Designing a minibinder for the Hpt protein of Paracoccus

This site on the Paracoccus Hpt protein poses a problem of mixed chemistry. Its helices display leucines, phenylalanines and other nonpolar side chains among acidic ones, so a binder must cover greasy surface without leaving charges cut off from water or a partner. Nothing here is measured: all structures and effects on binding come from computational prediction.

Target sequence: MLDWSRINELRGEVGDDEFQLILELFLDEVEGVIMRLSRRDALRLETDLHFLKGCASNLGFADFGDLCDACERKAAGGRPAEVDIESLLASYAASKRALMGRLDAALHPGRGGRRA

Starting binder, 93 residues: SKRRLIRRIKRLVEKLYKKHRGNPDLRRLLSRAKDFMEDVDAGRATLSEAEEFDRDYTDLYEEVKAESKDKERVELIYFIVILAIRGAIRALE

Co-folded model of the target and the binder:
């Protein structure tokens, strides 16, 4: 689901103080692209999936990235109607929840992190 | 505020530049971004210029990545910078 070595590499590049800001900017941009996909704009589908794959790779969302890649191949192969937007949304939401749960546990160690 | 976000992003880009200026590939990417953020912070960047920067920066990234022996780090730095700069551009609007 998550590649924590990649997430930690991102944190190492920007520093602890800016890590939350950069994560927020990543997630805001990804969610904007996902909202565009939800409107089923076929003209941008392949380009948007390619961008999401790159974001996922650098954010360490390994499972979401694999799904973006599979969907990109469907769009590039002339089967854009077969791209499962609901699965993309669910995979992203699961990845974001896992990331936020782990970050919350790191910031508030006494809480136990039982919300996943 | 918008001005505080722009300055925070400018400082981030400057920090990355100082950290990586010894790597020629990353220096090319970070120098270009640093110069743009100086213009944004000074109020010298229009929205049209920001859109042009976005295209030109992505083209520069592809060129640098193609030539780089450390493509994964070039890609990571690019995504950090382009997403931060897009955040700053939205603050101009």
């Amino acid at each position: 689901m998550l590649d924590w070595s990649r997430i930690n590499e991102l944190r190492g590049e920007v520093g602890d103080d800016e890590f939350q800001l950069i994560l927020e900017l990543f997630l805001d941009e990804v969610e904007g692209v996902i909202m565009r996909l939800s409107r089923r704009d076929a003209l941008r589908l392949e380009t948007d999936l390619h961008f999401l794959k790159g974001c996922a790779s650098n954010l360490g969302f390994a499972d979401f990235g694999d799904l973006c890649d599979a969907c990109e191949r469907k769009a590039a192969g002339g089967r854009p109607a077969e791209v499962d937007i609901e699965s993309l949304l669910a995979s992203y939401a699961a990845s974001k929840r896992a990331l936020m749960g782990r970050l919350d546990a790191a910031l508030h160690p006494g809480r136990g992190g039982r919300r996943a | 505020s918008k001005r505080r976000l722009i300055r925070r992003i400018k400082r981030l880009v400057e920090k990355l530049y100082k950290k990586h200026r010894g790597n020629p590939d990353l220096r090319r990417l970070l120098s270009r971004a640093k110069d743009f953020m100086e213009d944004v912070d000074a109020g010298r960047a229009t929205l049209s210029e920001a859109e042009e920067f976005d295209r030109d920066y992505t083209d520069l990234y592809e060129e640098v990545k193609a030539e780089s022996k450390d493509k994964e780090r070039v890609e990571l730095i690019y995504f950090i910078v382009i997403l931060a700069i897009r955040g700053a551009i939205r603050a101009l609007e």

The binder meets the target through helices 1 and 4. Each variant is made from and compared with the working design, the best so far.

1. Problem: What happens when helix 4 takes F to I at position 79 and G to L at position 87? Solution: Predicted affinity decreases. F79 lies against target F26, F51, G54, C55 and N58, whereas isoleucine reaches only C55. L87 improves contact with target L25, but losing the broad ring probably outweighs that. Neither mutation is kept.

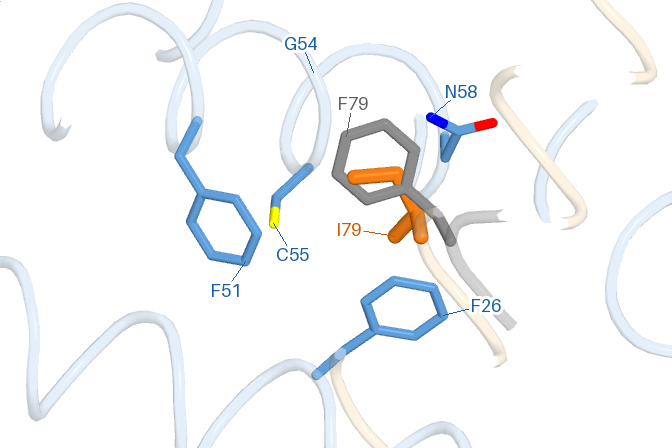
F to I at position 79, with the old side chain gray, the new one orange, and target F26, F51, G54, C55 and N58 blue. Here and below, any dashes link polar atoms that lie close in one sampled model; a bond that most other predictions lack is treated as absent in the text.

2. Problem: How does the binder fare with E to W at position 75 and R to Y at position 90, both in helix 4? Solution: Predicted affinity is much lower, and the pair is dropped. W75 keeps contact with target N58 and adds R6, but Y90 gives up the salt bridge to target E29. Binder R8 also loses its bridge to target E18. Lost charge pairing may explain the decline.

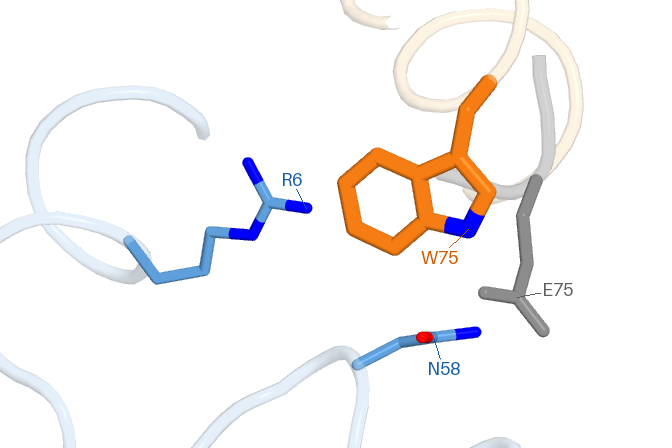
E to W at position 75, beside target R6 and N58.

3. Problem: What follows from L to N at position 76, in helix 4? Solution: Predicted affinity is about the same, so leucine stays. Its packing against target E9, L10 and N58 gives way to a hydrogen bond with target R6, which also pairs with binder E72. Polar gains appear to balance lost packing.

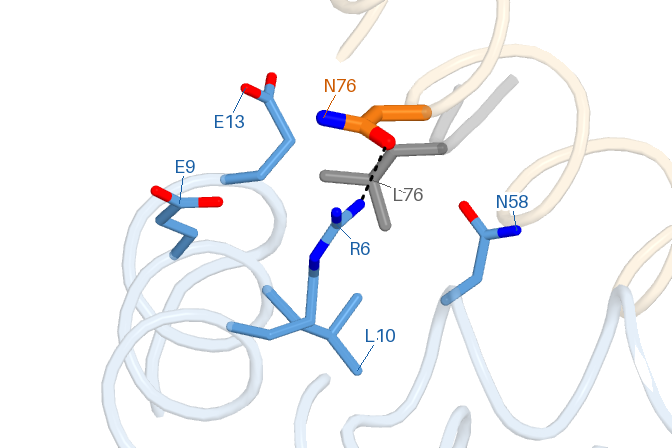
L to N at position 76, among target R6, E9, L10, E13 and N58.

4. Problem: In helix 1, what do R to W at position 8 and K to L at position 15 do? Solution: They are predicted to diminish binding and are discarded. W8 touches target L21 and I22 and hydrogen-bonds to E18, but lacks arginine's salt bridge to E18 and bond to the D17 backbone. L15 cannot make lysine's hydrogen bond to the target V14 backbone. The added nonpolar surface seems a poor trade.

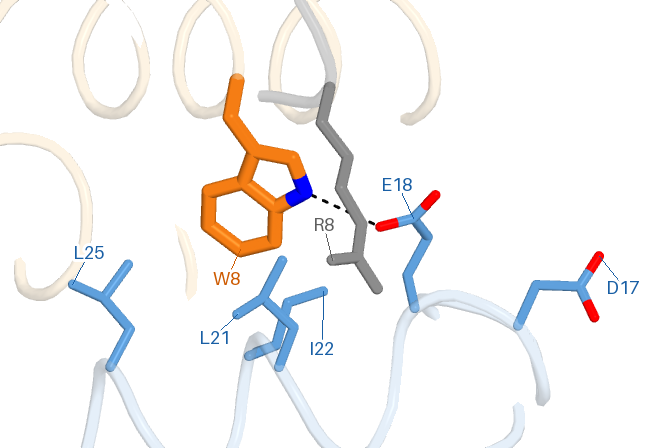
R to W at position 8, near target D17, E18, L21 and I22.

5. Problem: What is the effect of L to Y at position 83, in helix 4? Solution: Predicted affinity is lower, so leucine remains. Both side chains contact target F26 and E29, but with tyrosine, binder F79 loses target C55 and binder K19 loses its bond to the target G12 backbone. The larger ring may shift how the binder sits.

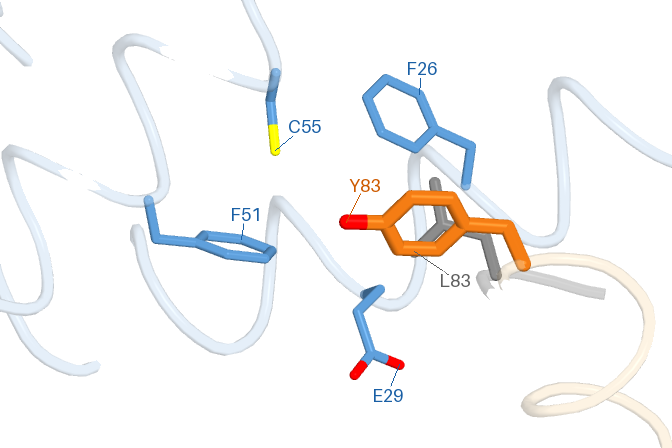
L to Y at position 83, with target F26, E29, F51 and C55.

6. Problem: What about A to L at both positions 84 and 91, in helix 4? Solution: Predicted affinity decreases, and the alanines stay. A84 only grazes target I22 and L25, while L84 rests against I22. Position 91 has no stable target contact either way. These contacts do not explain the loss.

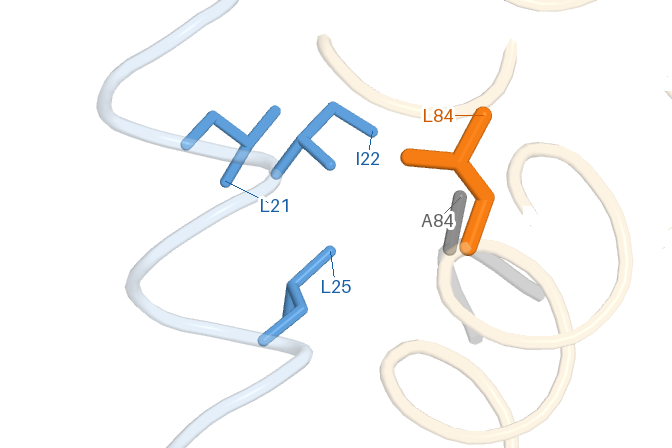
A to L at position 84, near target L21, I22 and L25.

7. Problem: How does I to M at position 77, in helix 4, perform? Solution: Predicted affinity increases, and this variant becomes the working design. Methionine touches target E13 less than isoleucine does. Elsewhere, binder I82 gains target F51, while binder L76 and F79 lose target L10 and F26, respectively. The flexible, unbranched chain may let the helix settle differently, but the contacts offer no clear reason.

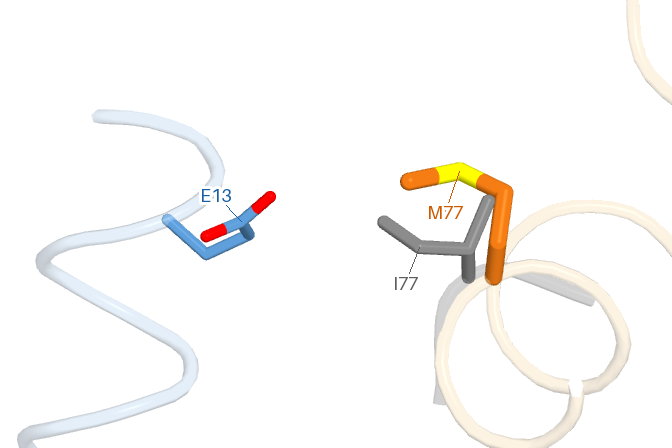
I to M at position 77, beside target E13.

8. Problem: What comes of K to M at position 15 in helix 1, with L to F at position 76 in helix 4? Solution: The pair is predicted to boost binding, and both mutations are kept. K15, salt-bridged to target E18 in the current model, yields to a methionine against target V14. Where L76 only brushes the target, F76 covers its R6, E9, L10, E13 and N58. The ring plausibly fills spare room, though either mutation could be responsible.

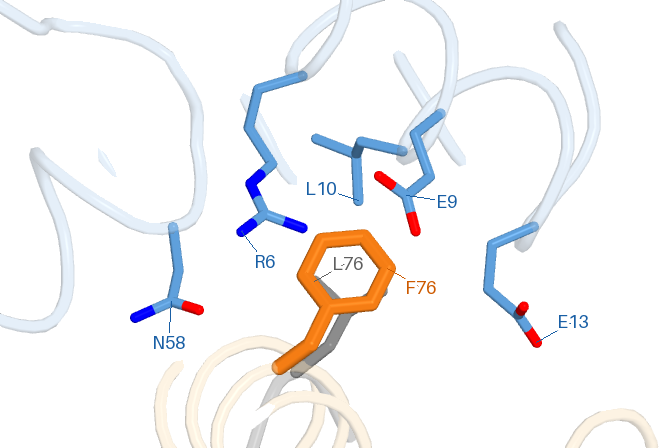
L to F at position 76, among target R6, E9, L10, E13 and N58.

9. Problem: What does I to W at position 80, in helix 4, do? Solution: Predicted affinity decreases sharply, so isoleucine stays. I80 contacts target L10 and I22, and tryptophan adds L23, F26, N58 and L59. However, binder F76 loses target E13 and N58, and binder L16 also loses E13. The bulky indole probably makes its contacts by displacing its neighbours.

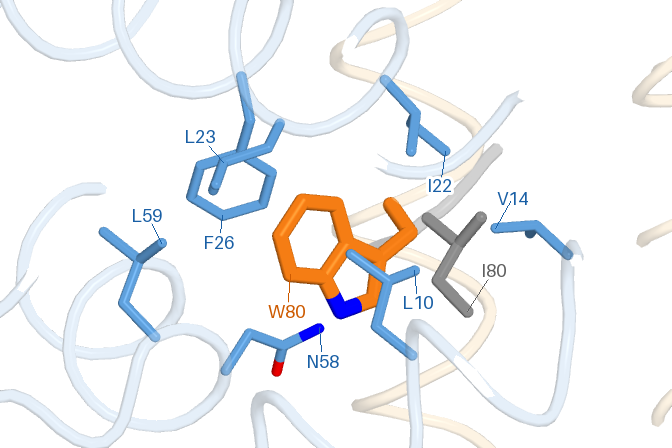
I to W at position 80, with target L10, I22, L23, F26, N58 and L59.

10. Problem: How do I to V at position 9 in helix 1 and I to L at position 80 in helix 4 compare with the working design? Solution: Predicted affinity barely moves, and neither is adopted. The shorter V9 loses target L25, while L80 keeps target L10 and I22 and adds V14. Binder L83 gains packing as F76 and M77 lose some, so these conservative swaps seem merely to redistribute contact.

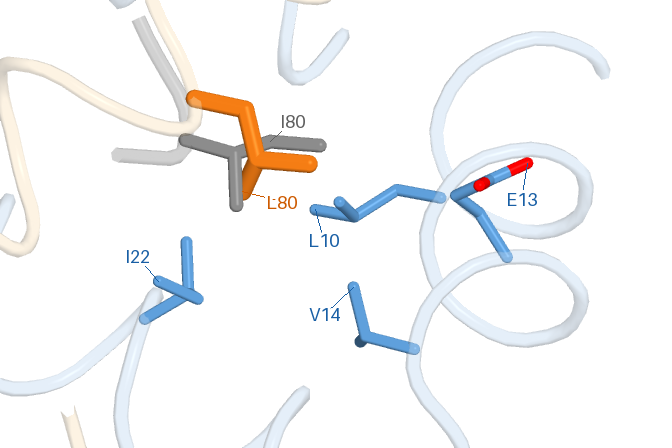
I to L at position 80, near target L10, E13, V14 and I22.

11. Problem: What happens with L to R at position 83, in helix 4? Solution: Predicted affinity is far lower, and the mutation is rejected. Arginine keeps target F26 and forms a salt bridge with E29, but loses leucine's contacts with C55 and L59. The bridge from binder R8 to target E18 also goes. A new ion pair apparently cannot repay placing a charge in largely nonpolar surroundings.

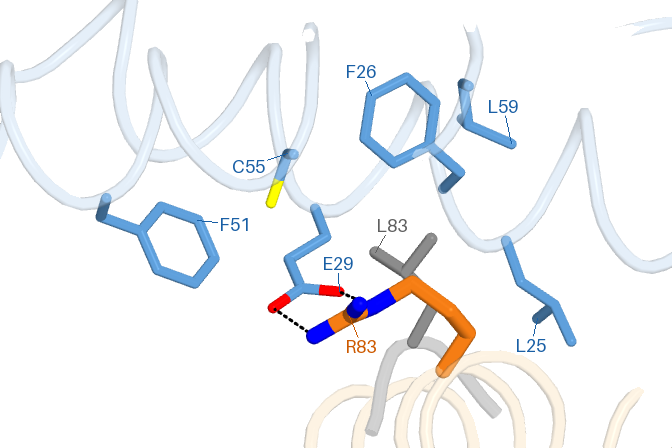
L to R at position 83, with target F26, E29, C55 and L59.

12. Problem: In helix 4, what results from I to V at position 82 and R to H at position 90? Solution: Predicted affinity is essentially unchanged, and the working design stands. Valine still reaches target F51, and histidine replaces the salt bridge to target E29 with a hydrogen bond. Set beside variant 2, this suggests that a polar link to E29 may suffice.

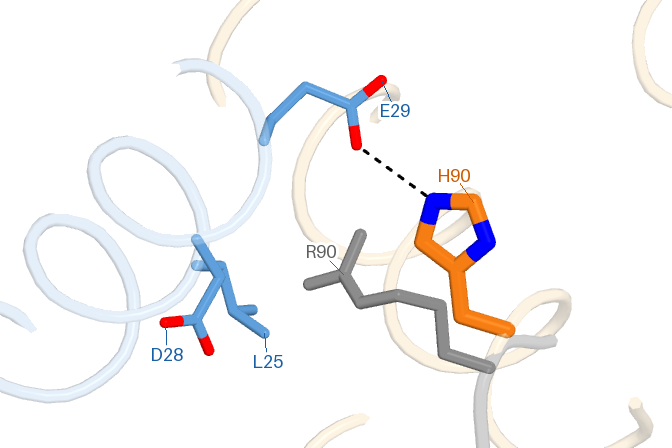
R to H at position 90, beside target L25, D28 and E29.

13. Problem: What if helix 4 takes M to I at position 77 and F to Y at position 79? Solution: Predicted affinity stays about level, so neither is carried forward. Position 77 still contacts target E13, and tyrosine covers target F51, G54, C55 and N58 just as phenylalanine does. Since the reversion undoes an earlier gain, tyrosine might be compensating, but it is not tested alone.

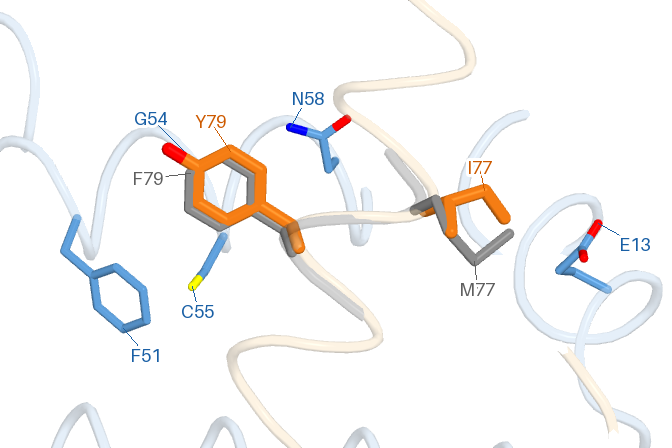
F to Y at position 79 and M to I at position 77, with target E13, F51, G54, C55 and N58.

14. Problem: How does the binder respond to L to V at position 5, in helix 1? Solution: Predicted affinity holds steady, and leucine is retained. L5 by now only skims target L21, and valine has no lasting contact, so there seems little to lose here.

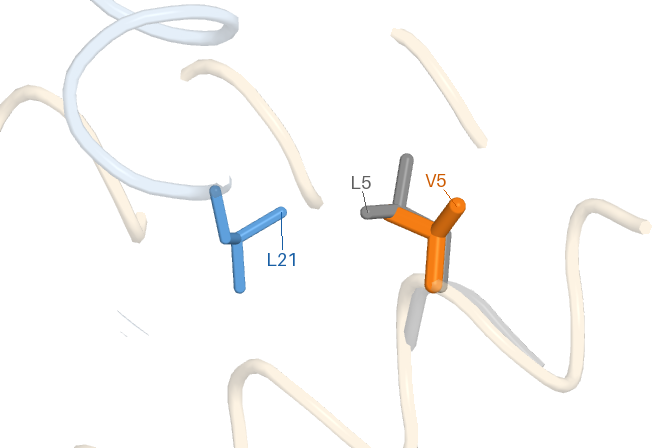
L to V at position 5, near target L21.

15. Problem: What do F to Y at position 79 and L to I at position 83 do together in helix 4? Solution: Predicted affinity is higher, and both enter the working design. Y79 preserves the ring's contacts. I83 keeps target F26 and E29 and exchanges C55 and L59 for L25, while binder R90 gains contact with target D28 and a hydrogen bond to the L25 backbone. Isoleucine's branching may seat the helix better, though the credit cannot be divided.

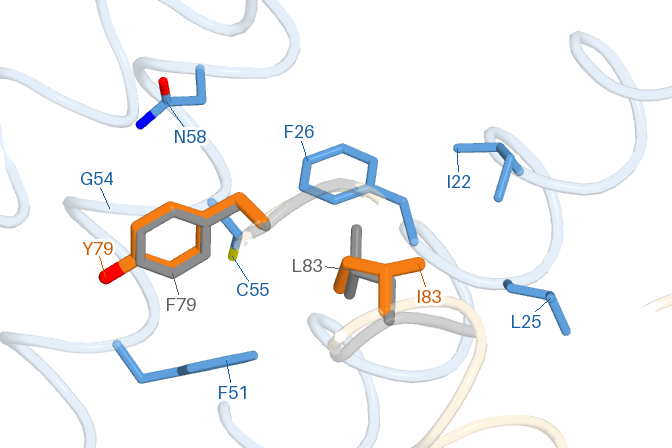
L to I at position 83 and F to Y at position 79, with target L25, F26, F51, C55 and N58.

16. Problem: What follows from L to N at position 16 in helix 1 and I to M at position 83 in helix 4? Solution: The pair is predicted to diminish binding greatly and is set aside. L16 lies against target E13, whereas N16 hardly reaches E13 or V14. M83 keeps target F26 but trades L25 and E29 for C55 and L59. Binder R8 loses its bridge to target E18 and binder M15 loses target V14, suggesting that helix 1 loosens.

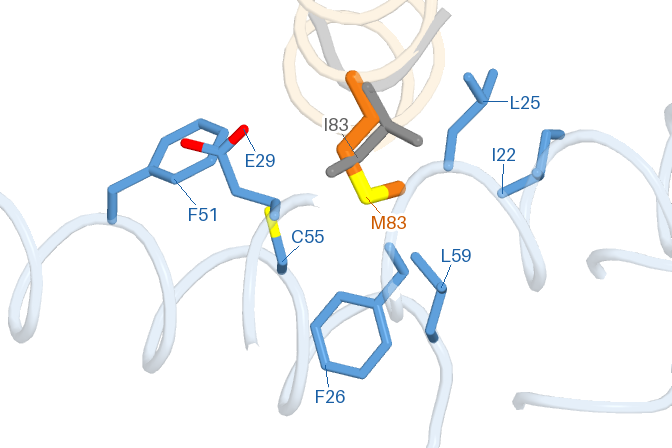
I to M at position 83, among target L25, F26, E29, C55 and L59.

The best design is variant 15, with far higher predicted affinity than the start and a confidently modelled interface. It carries K to M at position 15, L to F at 76, I to M at 77, F to Y at 79 and L to I at 83.

Final sequence: SKRRLIRRIKRLVEMLYKKHRGNPDLRRLLSRAKDFMEDVDAGRATLSEAEEFDRDYTDLYEEVKAESKDKERVEFMYYIVIIAIRGAIRALE

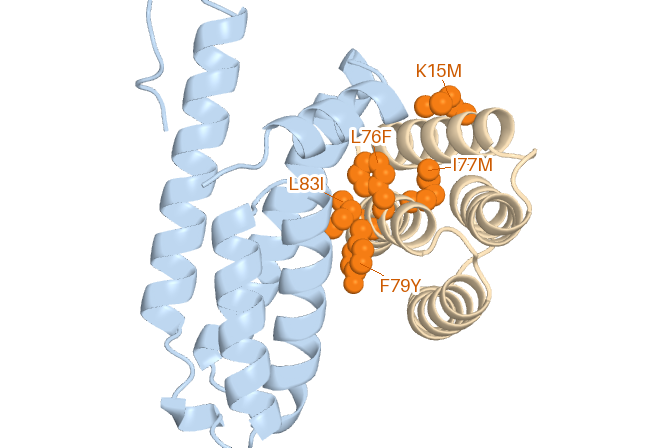
The final complex, with the target pale blue, the binder pale orange, and side chains that differ from the start as orange spheres.

For this target, the predictions favor a closely fitted, largely nonpolar face on helix 4. That means aromatic rings at position 76, over target R6, E9, L10 and N58, and at 79, over target F51, G54, C55 and N58. Isoleucine or leucine suits positions 80 and 83, and methionine suits 77. In helix 1, binder L12, M15 and L16 extend the packing over target E13, V14, E18 and I22.

Around this face, the predictions favor partners for the target's acids: binder R8 for E18, K19 and H20 for E13, and R86 and R90 for E29, with histidine tolerated at 90. They disfavor tryptophan at 80 and tyrosine or arginine at 83. Paired mutations also caution against removing the ring at 79, enlarging the alanines at 84 and 91, combining asparagine at 16 with methionine at 83, or exchanging the charged residues at 8, 75 and 90 for large aromatics.